Scientist: The surface this binder covers is mostly loops and a few strands, rich in aromatic side chains. It belongs to an NlpC/P60 domain-containing protein from Ligilactobacillus equi.

The target sequence, possibly one domain of that protein, is: MDTASLLAYAQNFIGTPYQWGGSTPAGFDCSGFTQYVFSHFGKNIGRTTYQQQYAGTRISVDQAQPGDLLFWGDSPYHVAIYLGNGQYISAPTYGQTVSIQSMAYYYPSFAVRVN

The starting design, an 89-residue minibinder, is: GEEEEEGEEGEEIEKMIKKAIEMILYLVEIIAKKGAAELLNLYYAEMDRFHRYAARNRSKARRVLRERLREEGLSEYQREFLKELLFQV

Predicted starting complex, target first:
Amino acid sequence: MDTASLLAYAQNFIGTPYQWGGSTPAGFDCSGFTQYVFSHFGKNIGRTTYQQQYAGTRISVDQAQPGDLLFWGDSPYHVAIYLGNGQYISAPTYGQTVSIQSMAYYYPSFAVRVN
Amino acid sequence: GEEEEEGEEGEEIEKMIKKAIEMILYLVEIIAKKGAAELLNLYYAEMDRFHRYAARNRSKARRVLRERLREEGLSEYQREFLKELLFQV
Repeated sequence: MDTASLLAYAQNFIGTPYQWGGSTPAGFDCSGFTQYVFSHFGKNIGRTTYQQQYAGTRISVDQAQPGDLLFWGDSPYHVAIYLGNGQYISAPTYGQTVSIQSMAYYYPSFAVRVN
Repeated sequence: GEEEEEGEEGEEIEKMIKKAIEMILYLVEIIAKKGAAELLNLYYAEMDRFHRYAARNRSKARRVLRERLREEGLSEYQREFLKELLFQV
């Protein structure tokens, strides 16, 4: 899987509205967004944030690399795609759209490198 | 079955869960209706607090969420958010 292509693809969806249960470009929730992006590259990471934590190798956040999944909570409740340099892309919550945020304001709990 | 204890510690955990839920409901309403992206960091902090308390007693967290869903005064955004939160717990 080519990381640069994955990140470019993910960024095409900036502006897509958050929608709970959403897994298409009509609207995404957090894990629906990550699932949609990774499935385009042949990776089935699962539908829910809980399932996606098992899609690869668990890594500490300070060792995360661009393209890794970032998770908030030990039993995770939110997931994003790491862009590098402390930035990630996610579908955040109601009233928001897929966008880039900084983890400097709220640090993730762990990362996963997708197999 | 998954509840273990009712007592002073259990009441304090329940109070903390309820407090976190109310703060999150307040934040999600503002974020959803006014697009106040600057509040996302506070939202994530309160979500983390909620999930840390919930992990200590999932049955109590689920019960508190179900009871809150039956109460009046929730906006559509708040109601949908609570359903999502209950699914996560």

How do they meet?

Colleague: Binder helix 3 lies against target Y77, H78, P92, T93, Y105 and Y106. Helix 5 meets target Y18, W20 and Y94, and helix 2 reaches target Y94 and Q96. All the structures and binding outcomes here are predicted, and none is measured.

Scientist: Would the binder bind better or worse after Y44→F?

Colleague: Better, by prediction, so this becomes the incumbent, the design that further substitutions build on. This helix 3 residue loses its hydrogen bond to target H78 but still rests against H78 and Y106 and keeps a backbone hydrogen bond with target Y77. The site seems to suit a plain aromatic ring, perhaps because the hydroxyl costs more to bury than its bond repays.

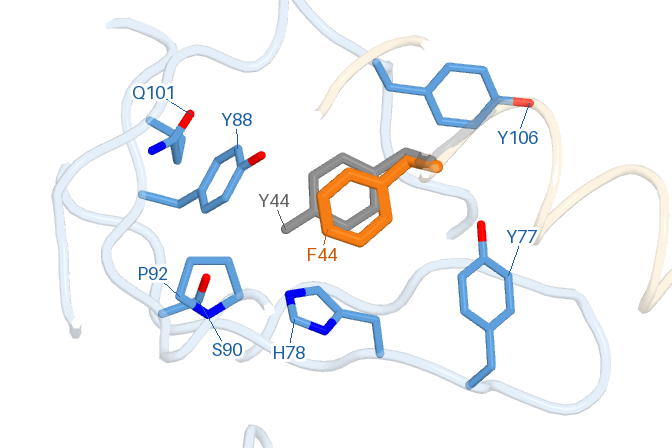
Y44→F, with the old side chain gray, the new one orange, and target residues including Y77, H78 and Y106 blue. In every panel, a dashed line is a polar contact in that particular model; a bond that most other predictions lack is treated as absent in the text.

Scientist: Does L40→F/K83→R improve affinity?

Colleague: No, predicted affinity drops, and the incumbent stays. In helix 3, leucine fits against target P92 and Q96, whereas phenylalanine only grazes that area. In helix 5, arginine lies against target W20 as lysine does. A poor fit for the larger ring is plausible, though the two substitutions aren't separated.

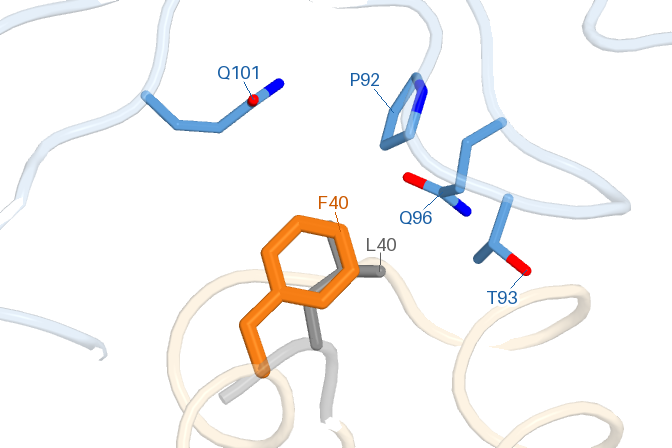
L40→F beside target P92, T93, Q96 and Q101.

Scientist: Is binding enhanced by E84→Q?

Colleague: No, it is essentially unaltered in the prediction, and the incumbent stands. This helix 5 residue keeps its hydrogen bond to target Y18 and its contact with W20, but loses the bond to Y94. Binder F44 also loses its backbone bond with target Y77. The negative charge appears dispensable.

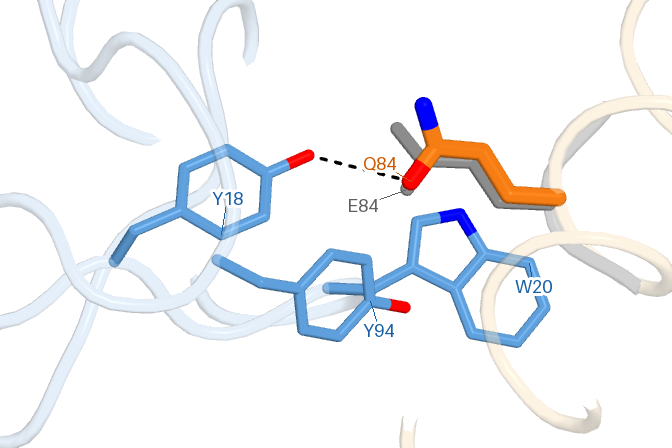
E84→Q among target Y18, W20 and Y94.

Scientist: Is Y43→F/E80→Q bad news for binding?

Colleague: Yes, the prediction is bad news, so neither is kept. Without its hydroxyl, binder residue 43 in helix 3 cannot hydrogen-bond to target T93. In helix 5, Q80 gains contact with target W20 but loses the backbone bond with Y94. Binder A45 and D48 also lose interactions with target Y106, and binder E84 its bond to Y94. The thinner polar network may explain the decline.

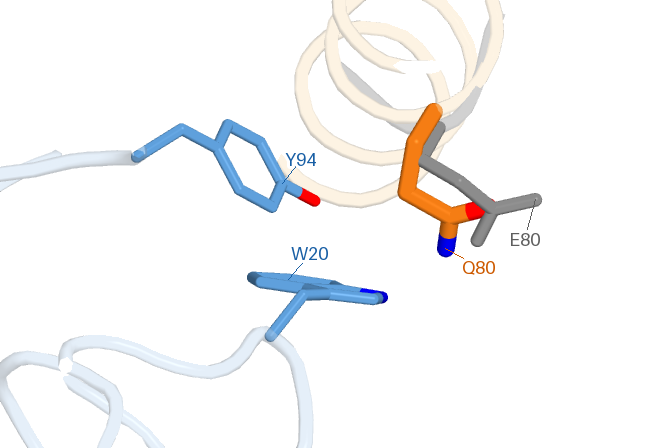
E80→Q next to target W20 and Y94.

Scientist: How does E29→D/I31→L/N41→G/E84→Q fare against the incumbent?

Colleague: It is predicted to fare better, and all four carry forward. Binder L31 in helix 2 and G35 in the following loop gain backbone hydrogen bonds with target Q96. Binder residue 29 has no lasting contact either way, G41 only brushes target Y105 where asparagine lies against it, and Q84 again loses the bond to target Y94. A closer fit around Q96 may be the benefit, but no single substitution can take credit.

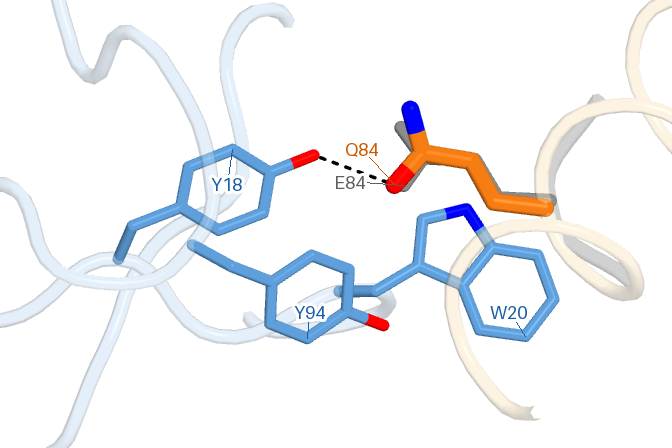
E84→Q with target Y18, W20 and Y94.

Scientist: Is the binder improved by G35→S/F81→M?

Colleague: It appears so in the prediction, and this is the new incumbent. Serine hydrogen-bonds to target Q96 in place of glycine's backbone bond, while methionine in helix 5 takes over the contact with target Y94. Binder L31, A37 and Y77 gain contacts with target Q96, Y105 and G95 respectively, as binder V28 and A32 leave Y94. Together the substitutions seem to let the helices settle differently.

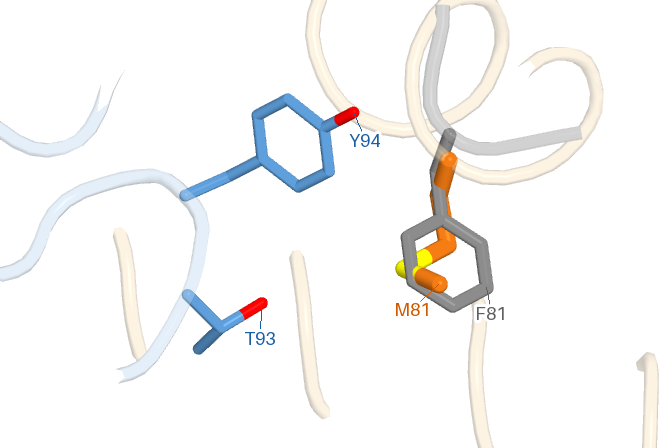
F81→M beside target T93 and Y94.

Scientist: Would binding be better or worse after L31→Q/Q84→W?

Colleague: Far worse, as predicted, and the pair is dropped. In the incumbent, L31 touches target Q96, while Q84 lies against target W20 and bonds to Y18 and, in this model, Y94. The variant has no reliable placement, so its contacts can't be read. Tryptophan may crowd that aromatic cluster, but this is conjecture.

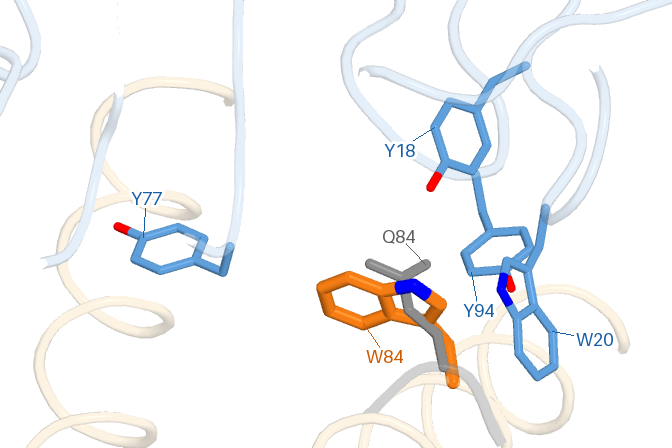
Q84→W with target Y18, W20, Y77 and Y94.

Scientist: Can you tell me whether Y43→K/D48→H improves affinity?

Colleague: No, computed affinity drops sharply, so the incumbent holds. Lysine still hydrogen-bonds to target T93 but lacks the ring's packing. Histidine, also in helix 3, touches target Y77 and Y106 without aspartate's hydrogen bonds to them. Each position keeps only part of its role, and either loss could matter.

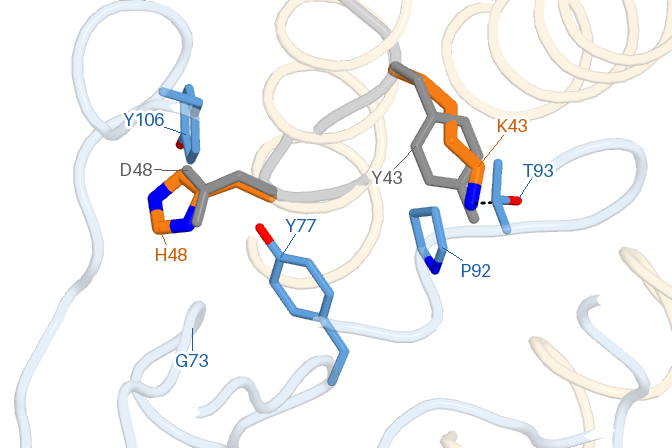
D48→H and Y43→K near target Y77, T93 and Y106.

Scientist: Does the L31→Y/Q84→V variant enhance binding?

Colleague: No, predicted binding is greatly diminished, and it is set aside. No trustworthy bound arrangement emerges. Valine cannot supply glutamine's side-chain hydrogen bonds to target Y18 and Y94, and tyrosine may be too bulky beside target Q96, though both explanations are inferences.

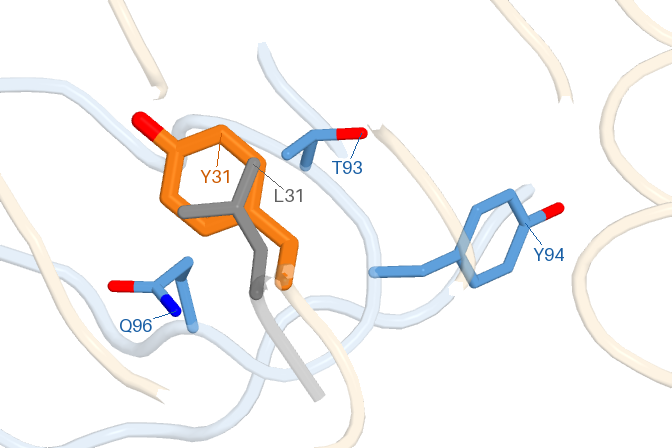
L31→Y near target T93, Y94 and Q96.

Scientist: Is A37→G bad news?

Colleague: Yes, very bad news for modelled binding, so alanine stays. Its methyl group in helix 3 rests on target Y105, while glycine hardly reaches Y105 or Q101. Glycine also tends to destabilize helices, so the large penalty may reflect both lost packing and a looser helix.

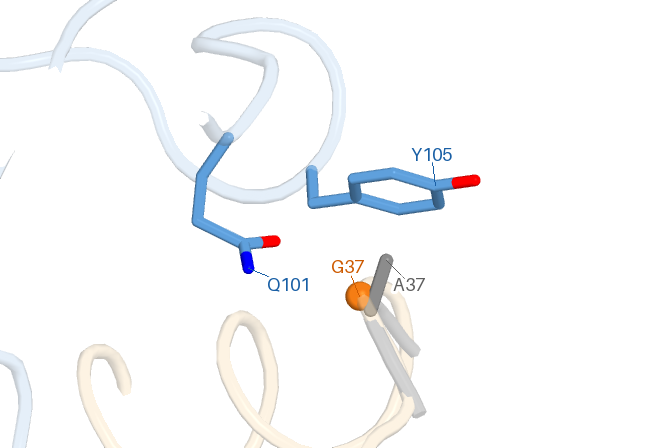
A37→G beside target Q101 and Y105.

Scientist: How does E38→F/Q88→M compare with the incumbent?

Colleague: It is expected to fare about equally, and isn't adopted. Phenylalanine in helix 3 makes fuller contact with target Y105 than glutamate does. Methionine in helix 5 replaces a hydrogen bond to the backbone of target Y77 with nonpolar contact. The effects may cancel, or both may be small.

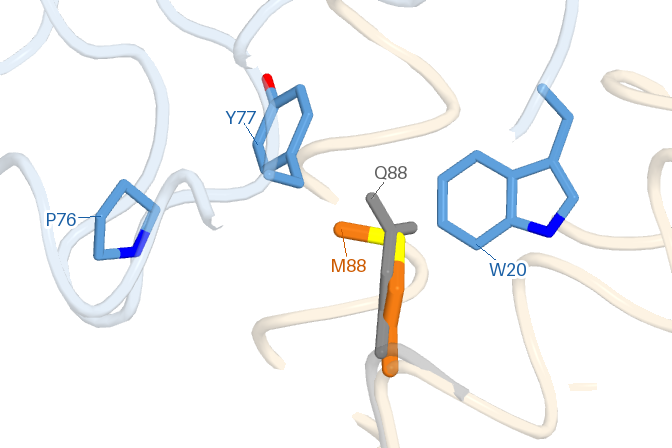
Q88→M near target W20, P76 and Y77.

Scientist: Is the design improved by F87→D?

Colleague: It appears not; predicted binding hardly changes, and the incumbent remains. Aspartate in helix 5 keeps contact with target W20 and adds a hydrogen bond, presumably to the indole NH. Binder Q84 gains contact with target Y94, and binder Q88 with W20. These additions may only offset the loss of the ring.

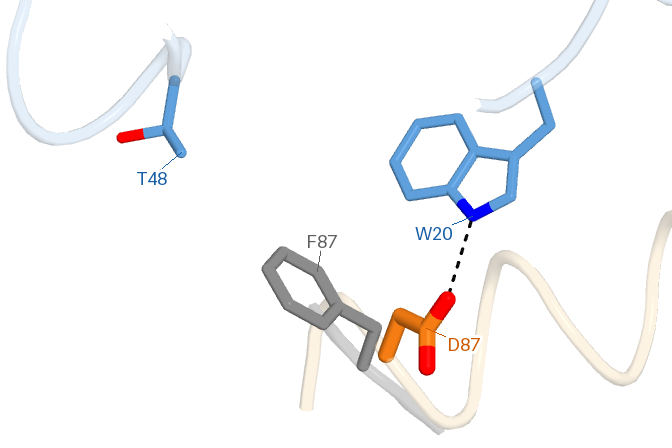
F87→D beside target W20 and T48.

Scientist: Would it bind better or worse after I30→E/F87→D?

Colleague: Better, the prediction says, and both join the incumbent. The contact changes match the previous step, and binder residue 30 in helix 2 makes no persistent contact as either isoleucine or glutamate. The comparison points to I30→E, alone or in concert with D87, but the contacts don't explain why.

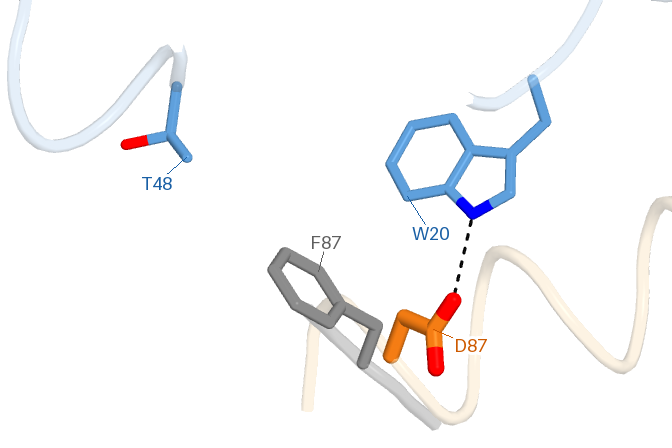
F87→D with target W20 and T48.

Scientist: Does D48→P/M81→G raise affinity?

Colleague: No, expected affinity falls steeply, and the variant is discarded. It can't be placed on the target with confidence. The substitutions remove the carboxylate that bonds to target Y106 and the side chain lying against target Y94. Proline and glycine could also disrupt helices 3 and 5.

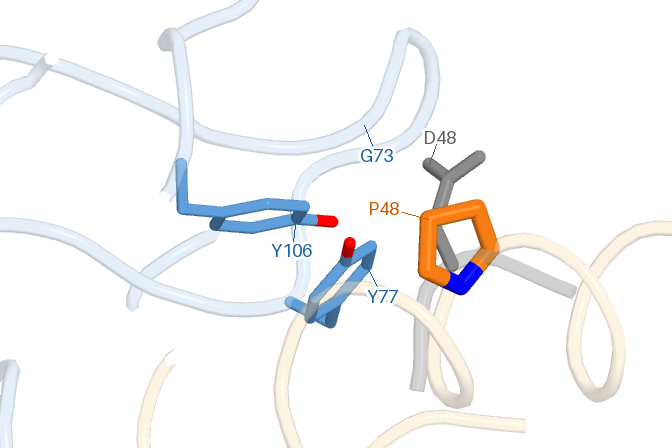
D48→P near target G73, Y77 and Y106.

Scientist: Is binding enhanced by L31→M/D48→N?

Colleague: No, it is much diminished in the prediction, so neither carries forward. Methionine keeps the backbone bond with target Q96 but loses leucine's packing there, and binder S35 loses its bond to Q96. Asparagine retains all of aspartate's contacts. The weaker hold on Q96 or the missing charge could be responsible.

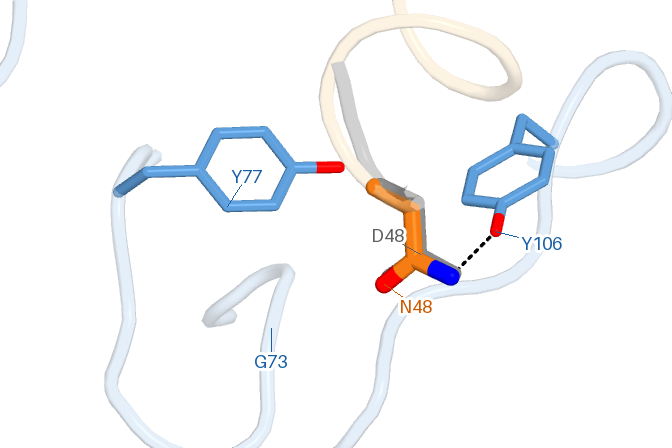
D48→N beside target G73, Y77 and Y106.

Scientist: Would H51→D/Y77→N be bad news for the binder?

Colleague: Yes, it is predicted to be far worse, and the incumbent stays. D51 in helix 3 still touches target Y77 and adds hydrogen bonds to target S75 and the D74 backbone. However, the binder's own residue 77, in helix 5, loses contact with target G95, and binder D48 loses its backbone bond with target Y77. The new bonds apparently don't compensate.

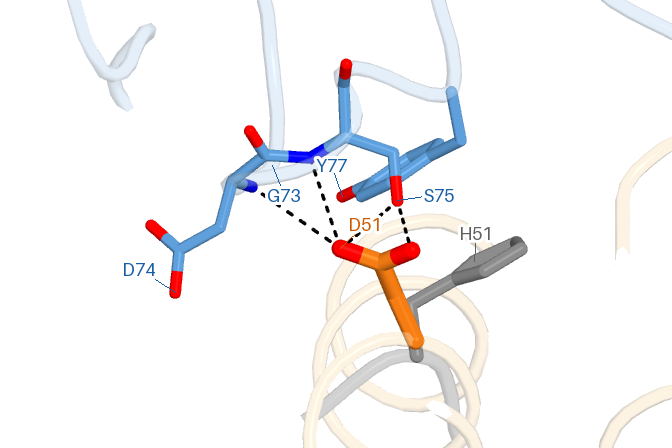
H51→D with target G73, D74, S75 and Y77.

Scientist: How does the E38→P/G41→N variant fare?

Colleague: It fares worse by prediction and isn't kept. Both sit in helix 3. Asparagine regains contact with target Y105, but proline gives up the contact that E38 makes there in the current incumbent. Binder F44 gains target P92, while binder Q84 loses its packing against target Y94. The helix may shift unfavorably through either substitution.

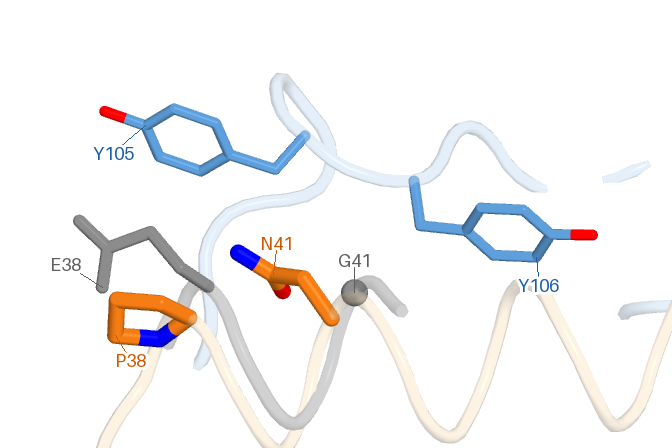
G41→N and E38→P beside target Y105 and Y106.

Scientist: Is the binder improved by D48→A?

Colleague: It appears not; computed binding worsens, and aspartate stays. Alanine preserves the backbone bond and contact with target Y77 but loses both the hydrogen bond and packing with target Y106. New contacts from binder V28 to target Y94 and binder F44 to target P92 don't make up for it. This lone substitution suggests that the aspartate side chain itself matters.

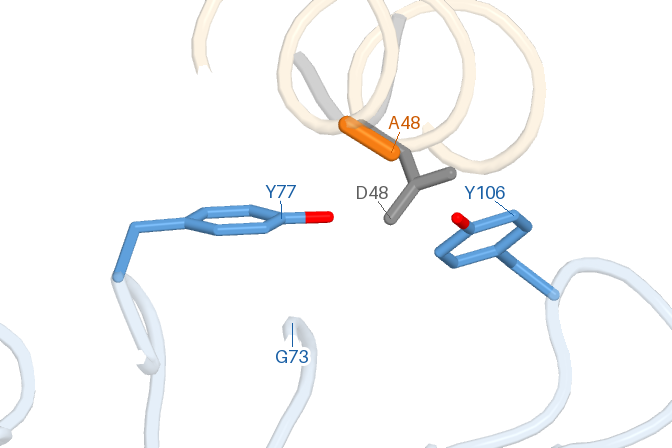
D48→A near target G73, Y77 and Y106.

Scientist: Would binding be better or worse with M81→T/D87→F?

Colleague: Worse, according to the prediction, so the incumbent stands. Threonine still touches target Y94, though it is shorter and less suited to a helix. Phenylalanine stays against target W20 without the hydrogen bond, and binder Q88 loses its W20 contact. Since F87→D alone is neutral in an earlier design, I wouldn't assume its reversal is the cause.

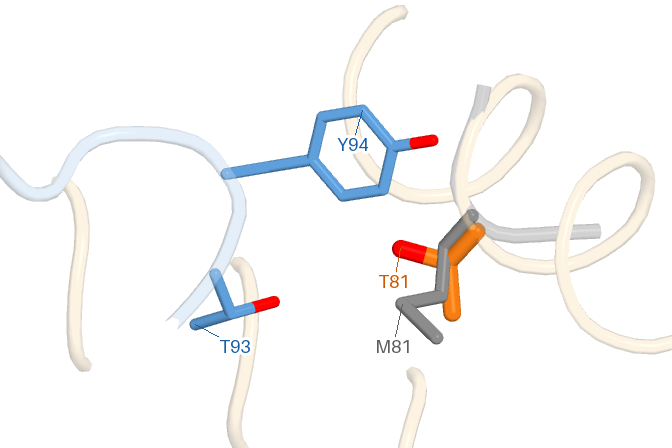
M81→T beside target T93 and Y94.

Scientist: Which design is best overall?

Colleague: The one carrying E29→D/I30→E/I31→L/G35→S/N41→G/Y44→F/F81→M/E84→Q/F87→D. It is predicted to bind far better than the start, with a confidently modelled interface.

Its sequence is: GEEEEEGEEGEEIEKMIKKAIEMILYLVDELAKKSAAELLGLYFAEMDRFHRYAARNRSKARRVLRERLREEGLSEYQREMLKQLLDQV

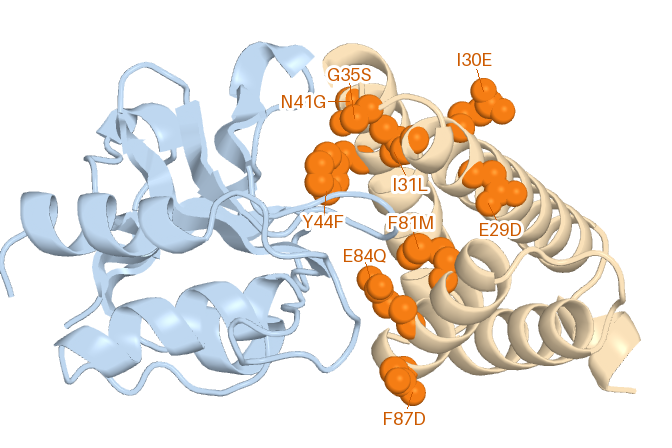
The whole final complex, with the target pale blue, the binder pale orange, and side chains that differ from the start as orange spheres.

Scientist: So what does this target want from a binder?

Colleague: On binder helix 3, the predictions favor alanine at 37 against target Y105, phenylalanine at 44 against target H78 and Y106, and aspartate at 48 bonding to Y106. Those have the clearest support, from single substitutions. Paired substitutions also suggest keeping binder L40 and Y43 against target P92 and T93.

Elsewhere, the favored design holds target Q96 with binder L31 and S35, and covers target Y94 with binder Y77, E80 and M81. Binder position 84 takes glutamate or glutamine to bond with target Y18, while 87 accepts a ring or an aspartate against target W20, with aspartate in the best combination.

The predictions argue against glycine at binder position 37 and against replacing D48. Less certainly, because the substitutions come in pairs, they disfavor tryptophan or valine at 84, glycine or threonine at 81, and glutamine, tyrosine or methionine at 31. They favor close fit on intact helices, and an extra hydrogen bond alone is no guarantee of better predicted binding.